User: The target is a transcription regulator, possibly just one domain of it: MGTSTDDSEASDEFPPEKRLEAPNTRLIKAGIATIPDMETLQECVAYENAHQNRTQILRRLKWKAEELREGEE

The starting design is a 74-residue minibinder: SNIDYKKVASNLKRQIIDVEKKIVAAGGKNEEAAAAPKPGEEPEPGPNAMRPLPLKEQLEVKRAWYDIAWEAAQ

Computed backbone of the complex, before any changes:
């Protein structure tokens, strides 16, 4: 049961447009590295897919997703 | 928080088809972006520029995210 709750941590403080539209590649990589959970990560994927759709960014997000899944389980 | 996973999957599907067409046009070869510019041929990339992935790697990344978005949309 994955319903939206009042737990909007990353979206309120560091939304995907700030995380992924940083002025340089190093800041974007750091923003991806600090993604705290799969829900926040999927928000970033949806944003990137709808905007610039950069495959290198999507690859880094996929790598982060793999790390988060390993860390959570 | 209100992610439209169906839209994400749809966009990825279109991109997958485009990459598949590029691979066919390249004779099945795993080229690093067809007609990729040579050094000094195009303006230097901006601050967020990244080298394009080889076509088959692009396909793998997009397919992985398509499956994830599709599952989230169910």
């Amino acid at each position: 049961m994955g319903t939206s709750t009042d737990d909007s941590e990353a979206s309120d403080e560091f939304p995907p447009e700030k995380r992924l539209e940083a002025p340089n590649t190093r800041l974007i990589k750091a923003g991806i590295a600090t993604i705290p959970d799969m829900e926040t990560l999927q928000e970033c994927v949806a944003y990137e897919n709808a905007h610039q759709n950069r495959t290198q960014i999507l690859r880094r997000l996929k790598w982060k997703a793999e790390e988060l899944r390993e860390g959570e389980e | 928080s209100n992610i439209d996973y169906k839209k994400v999957a749809s966009n990825l599907k279109r991109q997958i088809i485009d990459v598949e067409k590029k691979i066919v046009a390249a004779g099945g070869k795993n080229e690093e972006a067809a007609a990729a510019p040579k050094p000094g041929e195009e303006p230097e990339p901006g601050p967020n520029a990244m080298r394009p992935l080889p076509l088959k790697e692009q396909l793998e990344v997009k397919r992985a995210w398509y499956d994830i978005a599709w599952e989230a949309a169910q």

How does it sit?

Reply: The binder's I3 and first helix lie along target Q42, E43, A46, N49 and N53. Binder loop residues M50, R51 and L53 gather around target Q56. In the third helix, V61 meets target T55, L58 and R59, while W65 spreads across a patch including target L41, V45 and L58. These structures, and every gain, loss or unchanged result, are computed rather than measured.

User: What does swapping the binder's G to D at position 46 do?

Reply: It is predicted to be tolerated. Neither residue keeps hold of the target from this loop position, and the starting design remains the template, the best so far.

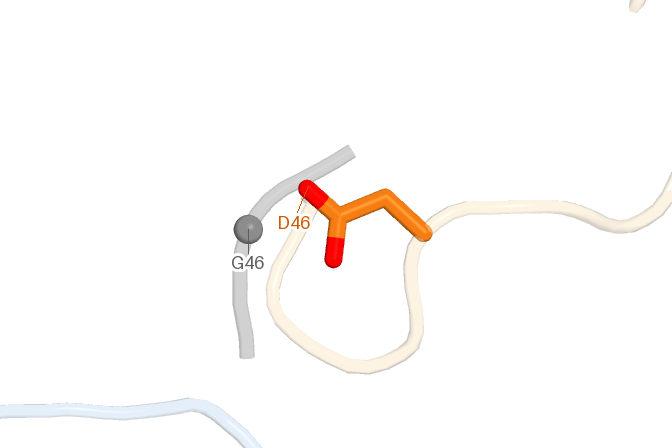
G to D at position 46, old side chain gray and new orange, with no target residue (otherwise blue) near enough to draw. These views use one predicted model apiece and draw its polar contacts as dashes; only those that persist from model to model count as bonds in the text.

User: And R to D at position 51?

Reply: Predicted binding is about the same. This loop residue hydrogen-bonds to target Q56 through its backbone before and after, which may be why reversing the charge matters little.

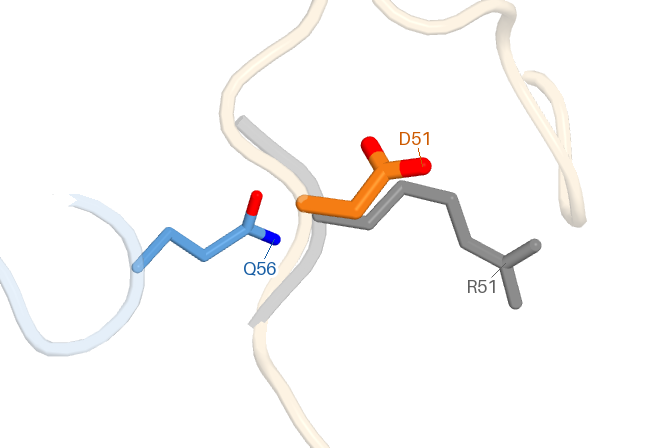
R to D at position 51, with target Q56.

User: What about R to L at position 51?

Reply: This too is predicted to be neutral. Leucine only grazes target Q56, without the backbone hydrogen bond, so that bond seems dispensable. The template keeps arginine.

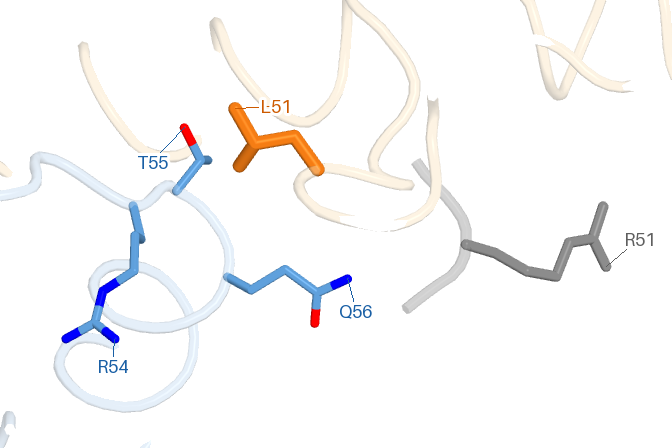
R to L at position 51, with target R54, T55 and Q56.

User: How does I to S at position 3 fare?

Reply: It is predicted to diminish binding. Isoleucine, in the opening loop, rests against target Q42 and E43, whereas the serine design cannot be placed reliably. Small, polar serine probably cannot cover the carbon portions of those side chains.

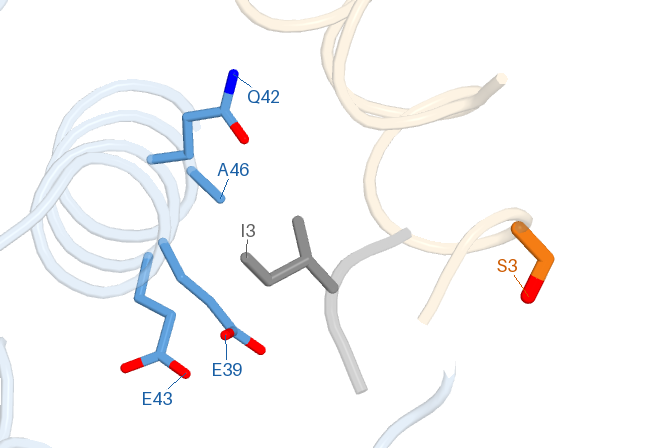
I to S at position 3, with target E39, Q42, E43 and A46.

User: And Q to Y at position 15?

Reply: The swap is predicted to be tolerated. On the first helix, tyrosine stays against target N53 but loses glutamine's hydrogen bonds to target N49 and N53. Binder W65 also leaves target A65, while binder K62 gains a possibly compensating bond to the backbone of target N53.

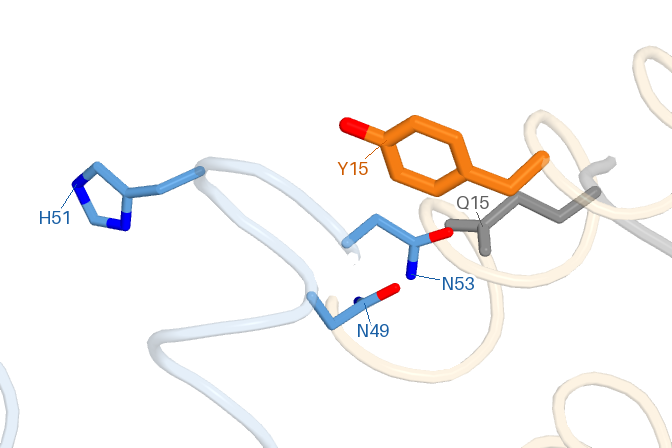
Q to Y at position 15, with target N49, H51 and N53.

User: What happens with P to R at position 52?

Reply: It is predicted to be damaging. Proline only brushes target Q56, and the arginine design has no dependable placement, so contacts do not explain it. Proline's rigid ring may shape the loop for its neighbours.

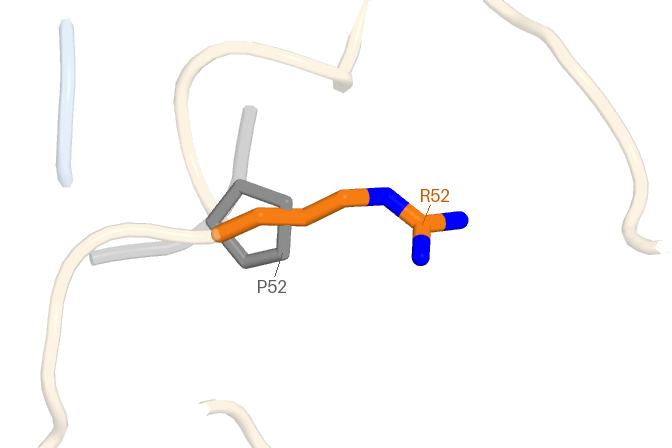
P to R at position 52, with no target residue close enough to show.

User: And K to Q at position 7?

Reply: Little change in binding is predicted. Neither side chain makes lasting contact with the target from this first-helix position.

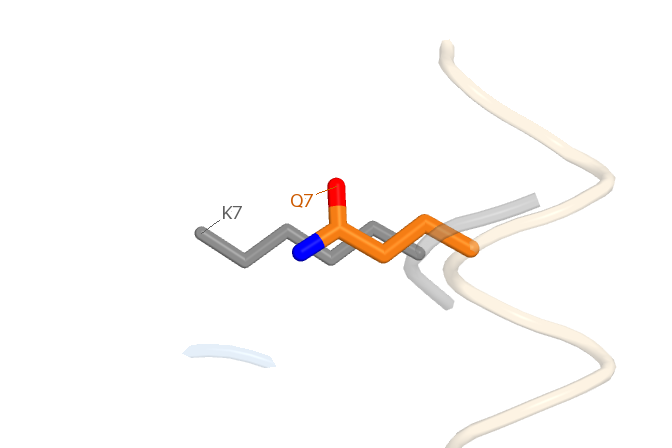
K to Q at position 7, with no target residue within drawing range.

User: What about L to F at position 12?

Reply: This is predicted to boost binding greatly, and the design becomes the template. Leucine meets only target N49, while phenylalanine also reaches target V45 and L58 from the first helix. Its larger ring likely buries hydrophobic surface that leucine cannot reach.

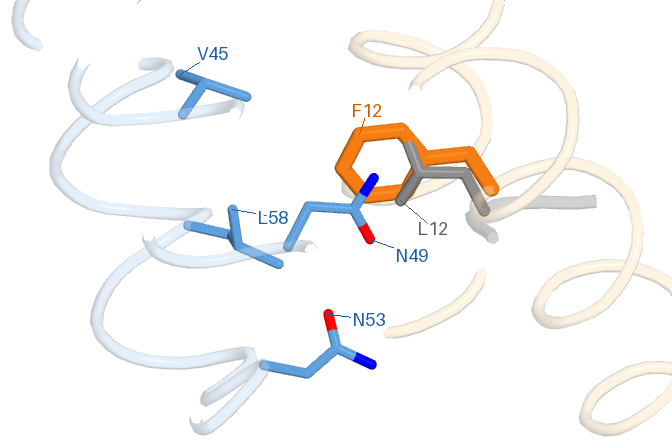
L to F at position 12, with target V45, N49, N53 and L58.

User: How about R to K at position 51?

Reply: Against the new template, it is predicted to be neutral. Lysine preserves both the positive charge and the backbone hydrogen bond to target Q56.

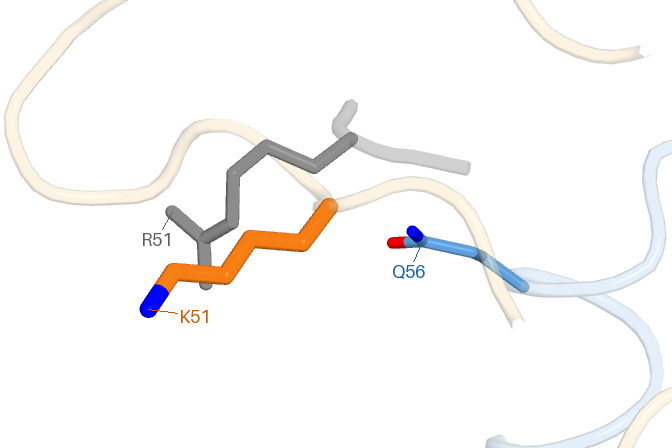
R to K at position 51, with target Q56.

User: And Q to D at position 15?

Reply: Predicted binding holds steady, so glutamine stays. The shorter aspartate keeps a hydrogen bond to target N53 but loses the one to target N49, and binder K62 gains one to target N53.

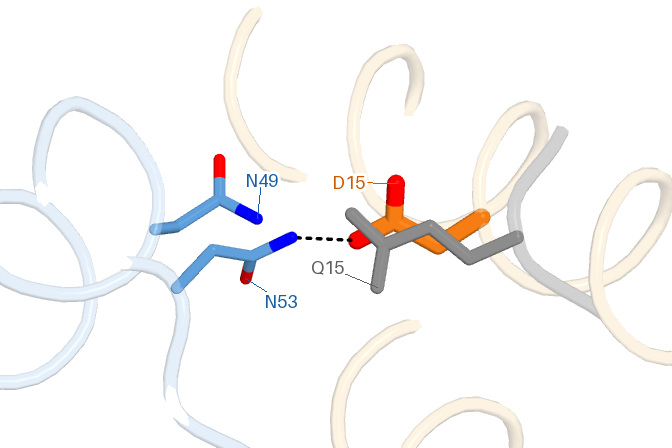
Q to D at position 15, with target N49 and N53.

User: What does V to E at position 61 do?

Reply: It is predicted to diminish binding sharply. Valine sits against target T55, L58 and R59. Glutamate loses L58 and forms a salt bridge with target K62, which parts from binder A64. The ion pair apparently cannot repay the cost of putting a charge where valine covered a leucine.

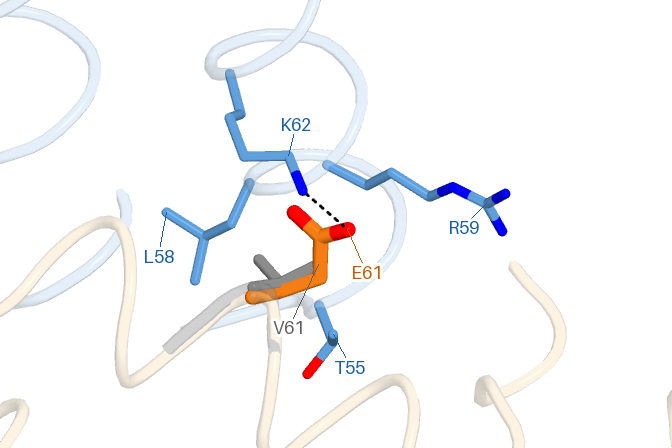
V to E at position 61, with target T55, L58, R59 and K62.

User: And the binder's K to Y at position 62?

Reply: That is predicted to be advantageous, and it joins F12 in the template. Lysine, on the third helix, hydrogen-bonds to target T55. Tyrosine instead bonds to target N53 and lies against target T55 and L58, plausibly extending the hydrophobic cover.

Nearby contacts shift too. Binder P47 meets target P23 and N24, and binder L53 gains a backbone bond to target T55, while binder N48 and V61 lose target N24 and T55 respectively.

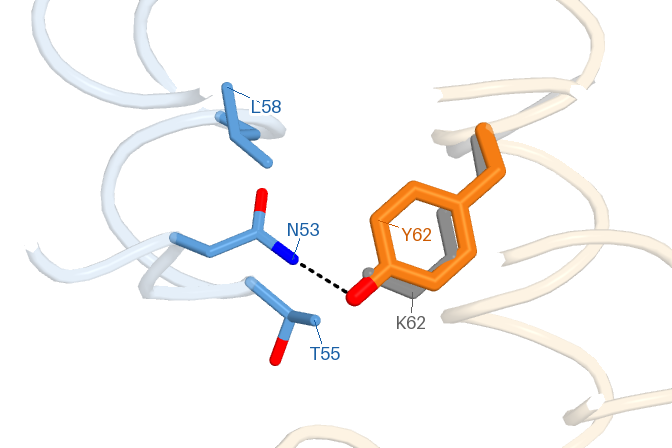
K to Y at position 62, with target N53, T55 and L58.

User: What about W to S at position 65?

Reply: It is predicted to boost binding and is carried into the template. Tryptophan contacts target L41, V45, L58, L61, K62 and A65 and hydrogen-bonds to the backbone of L58, whereas serine only skims V45 and L58. However, binder I68 now reaches target L41, binder V8 meets target N49, and binder Y5 bonds to the backbone of target E43, although binder I3 loses target Q42.

With F12 and Y62 already around target L58, removing a bulky ring may let the binder's helices settle better.

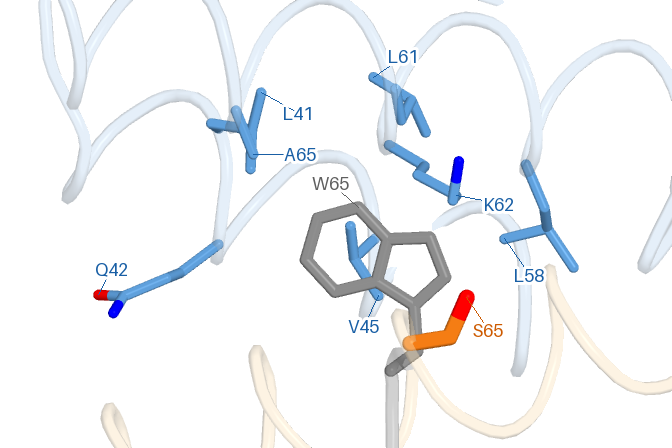
W to S at position 65, with target residues including L41, V45 and L58.

User: How does E to W at position 71 fare?

Reply: It is predicted to be tolerated, leaving the template unchanged. Glutamate's salt bridge from the third helix to target R69 disappears, and tryptophan finds no stable partner. Binder D67 pairs with R69 instead, perhaps offsetting the loss.

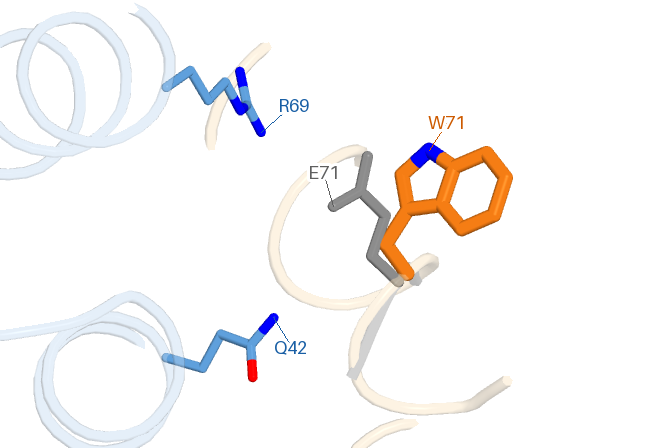
E to W at position 71, with target Q42 and R69.

User: And E to S at position 60?

Reply: No real change in binding is predicted. Both residues hardly reach target K62 from the third helix, and binder P47 loses target P23 at no evident cost.

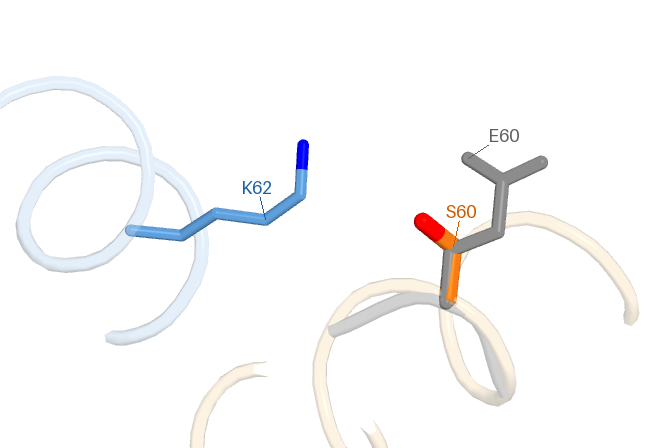
E to S at position 60, with target K62.

User: What about Q to N at position 15?

Reply: The predicted effect is neutral. In this template glutamine hydrogen-bonds only to target N53, and the shorter amide does the same.

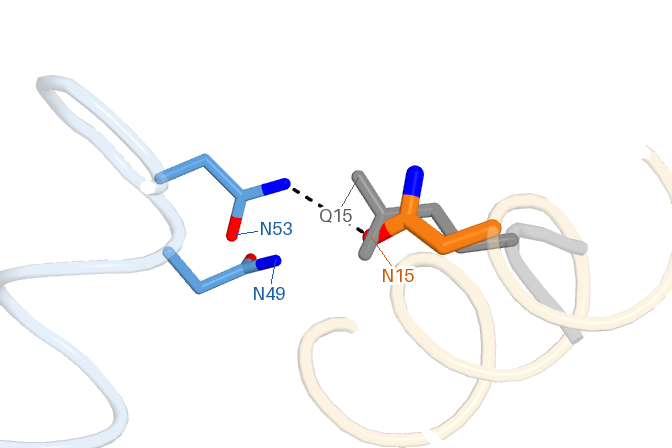
Q to N at position 15, with target N49 and N53.

User: And I to M at position 68?

Reply: Methionine is predicted to be tolerated, but isoleucine stays. From the third helix, isoleucine touches target L41, Q42, V45 and A65. Methionine loses A65 and makes a backbone hydrogen bond to Q42, yet still covers L41 and V45, which may be what counts.

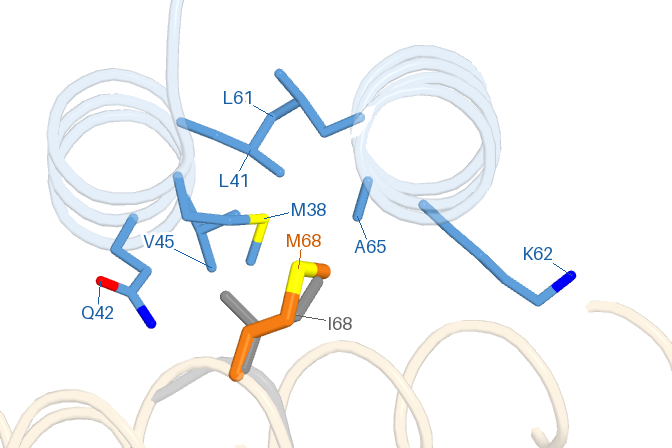
I to M at position 68, with target residues including L41, Q42, V45 and A65.

User: Which design is best overall?

Reply: The one combining L to F at position 12, K to Y at position 62 and W to S at position 65. Its modelled interface is confident, and it is predicted to bind far better than the start: SNIDYKKVASNFKRQIIDVEKKIVAAGGKNEEAAAAPKPGEEPEPGPNAMRPLPLKEQLEVYRASYDIAWEAAQ

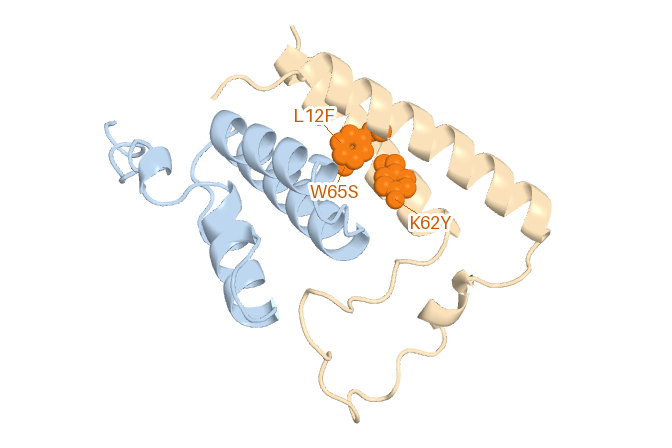
The final complex, target pale blue and binder pale orange, with side chains that differ from the start as orange spheres.

User: What does this target want from a binder?

Reply: The predictions favor nonpolar cover over target L41, V45 and L58. On the binder, that means aromatic rings at 12 and 62, valine at 61, and isoleucine or methionine at 68. With those rings present, small serine is favored over tryptophan at 65. Binder I3 and P52 appear worth keeping. Binder P47, M50 and L53 also line the interface, though no swap tests them.

Binder position 15 accepts varied side chains that reach target N53, and the swaps at 7, 46, 51, 60 and 71 make little predicted difference. The predictions argue against serine at 3, arginine in place of the proline at 52 and, above all, a negative charge at 61 beside target L58.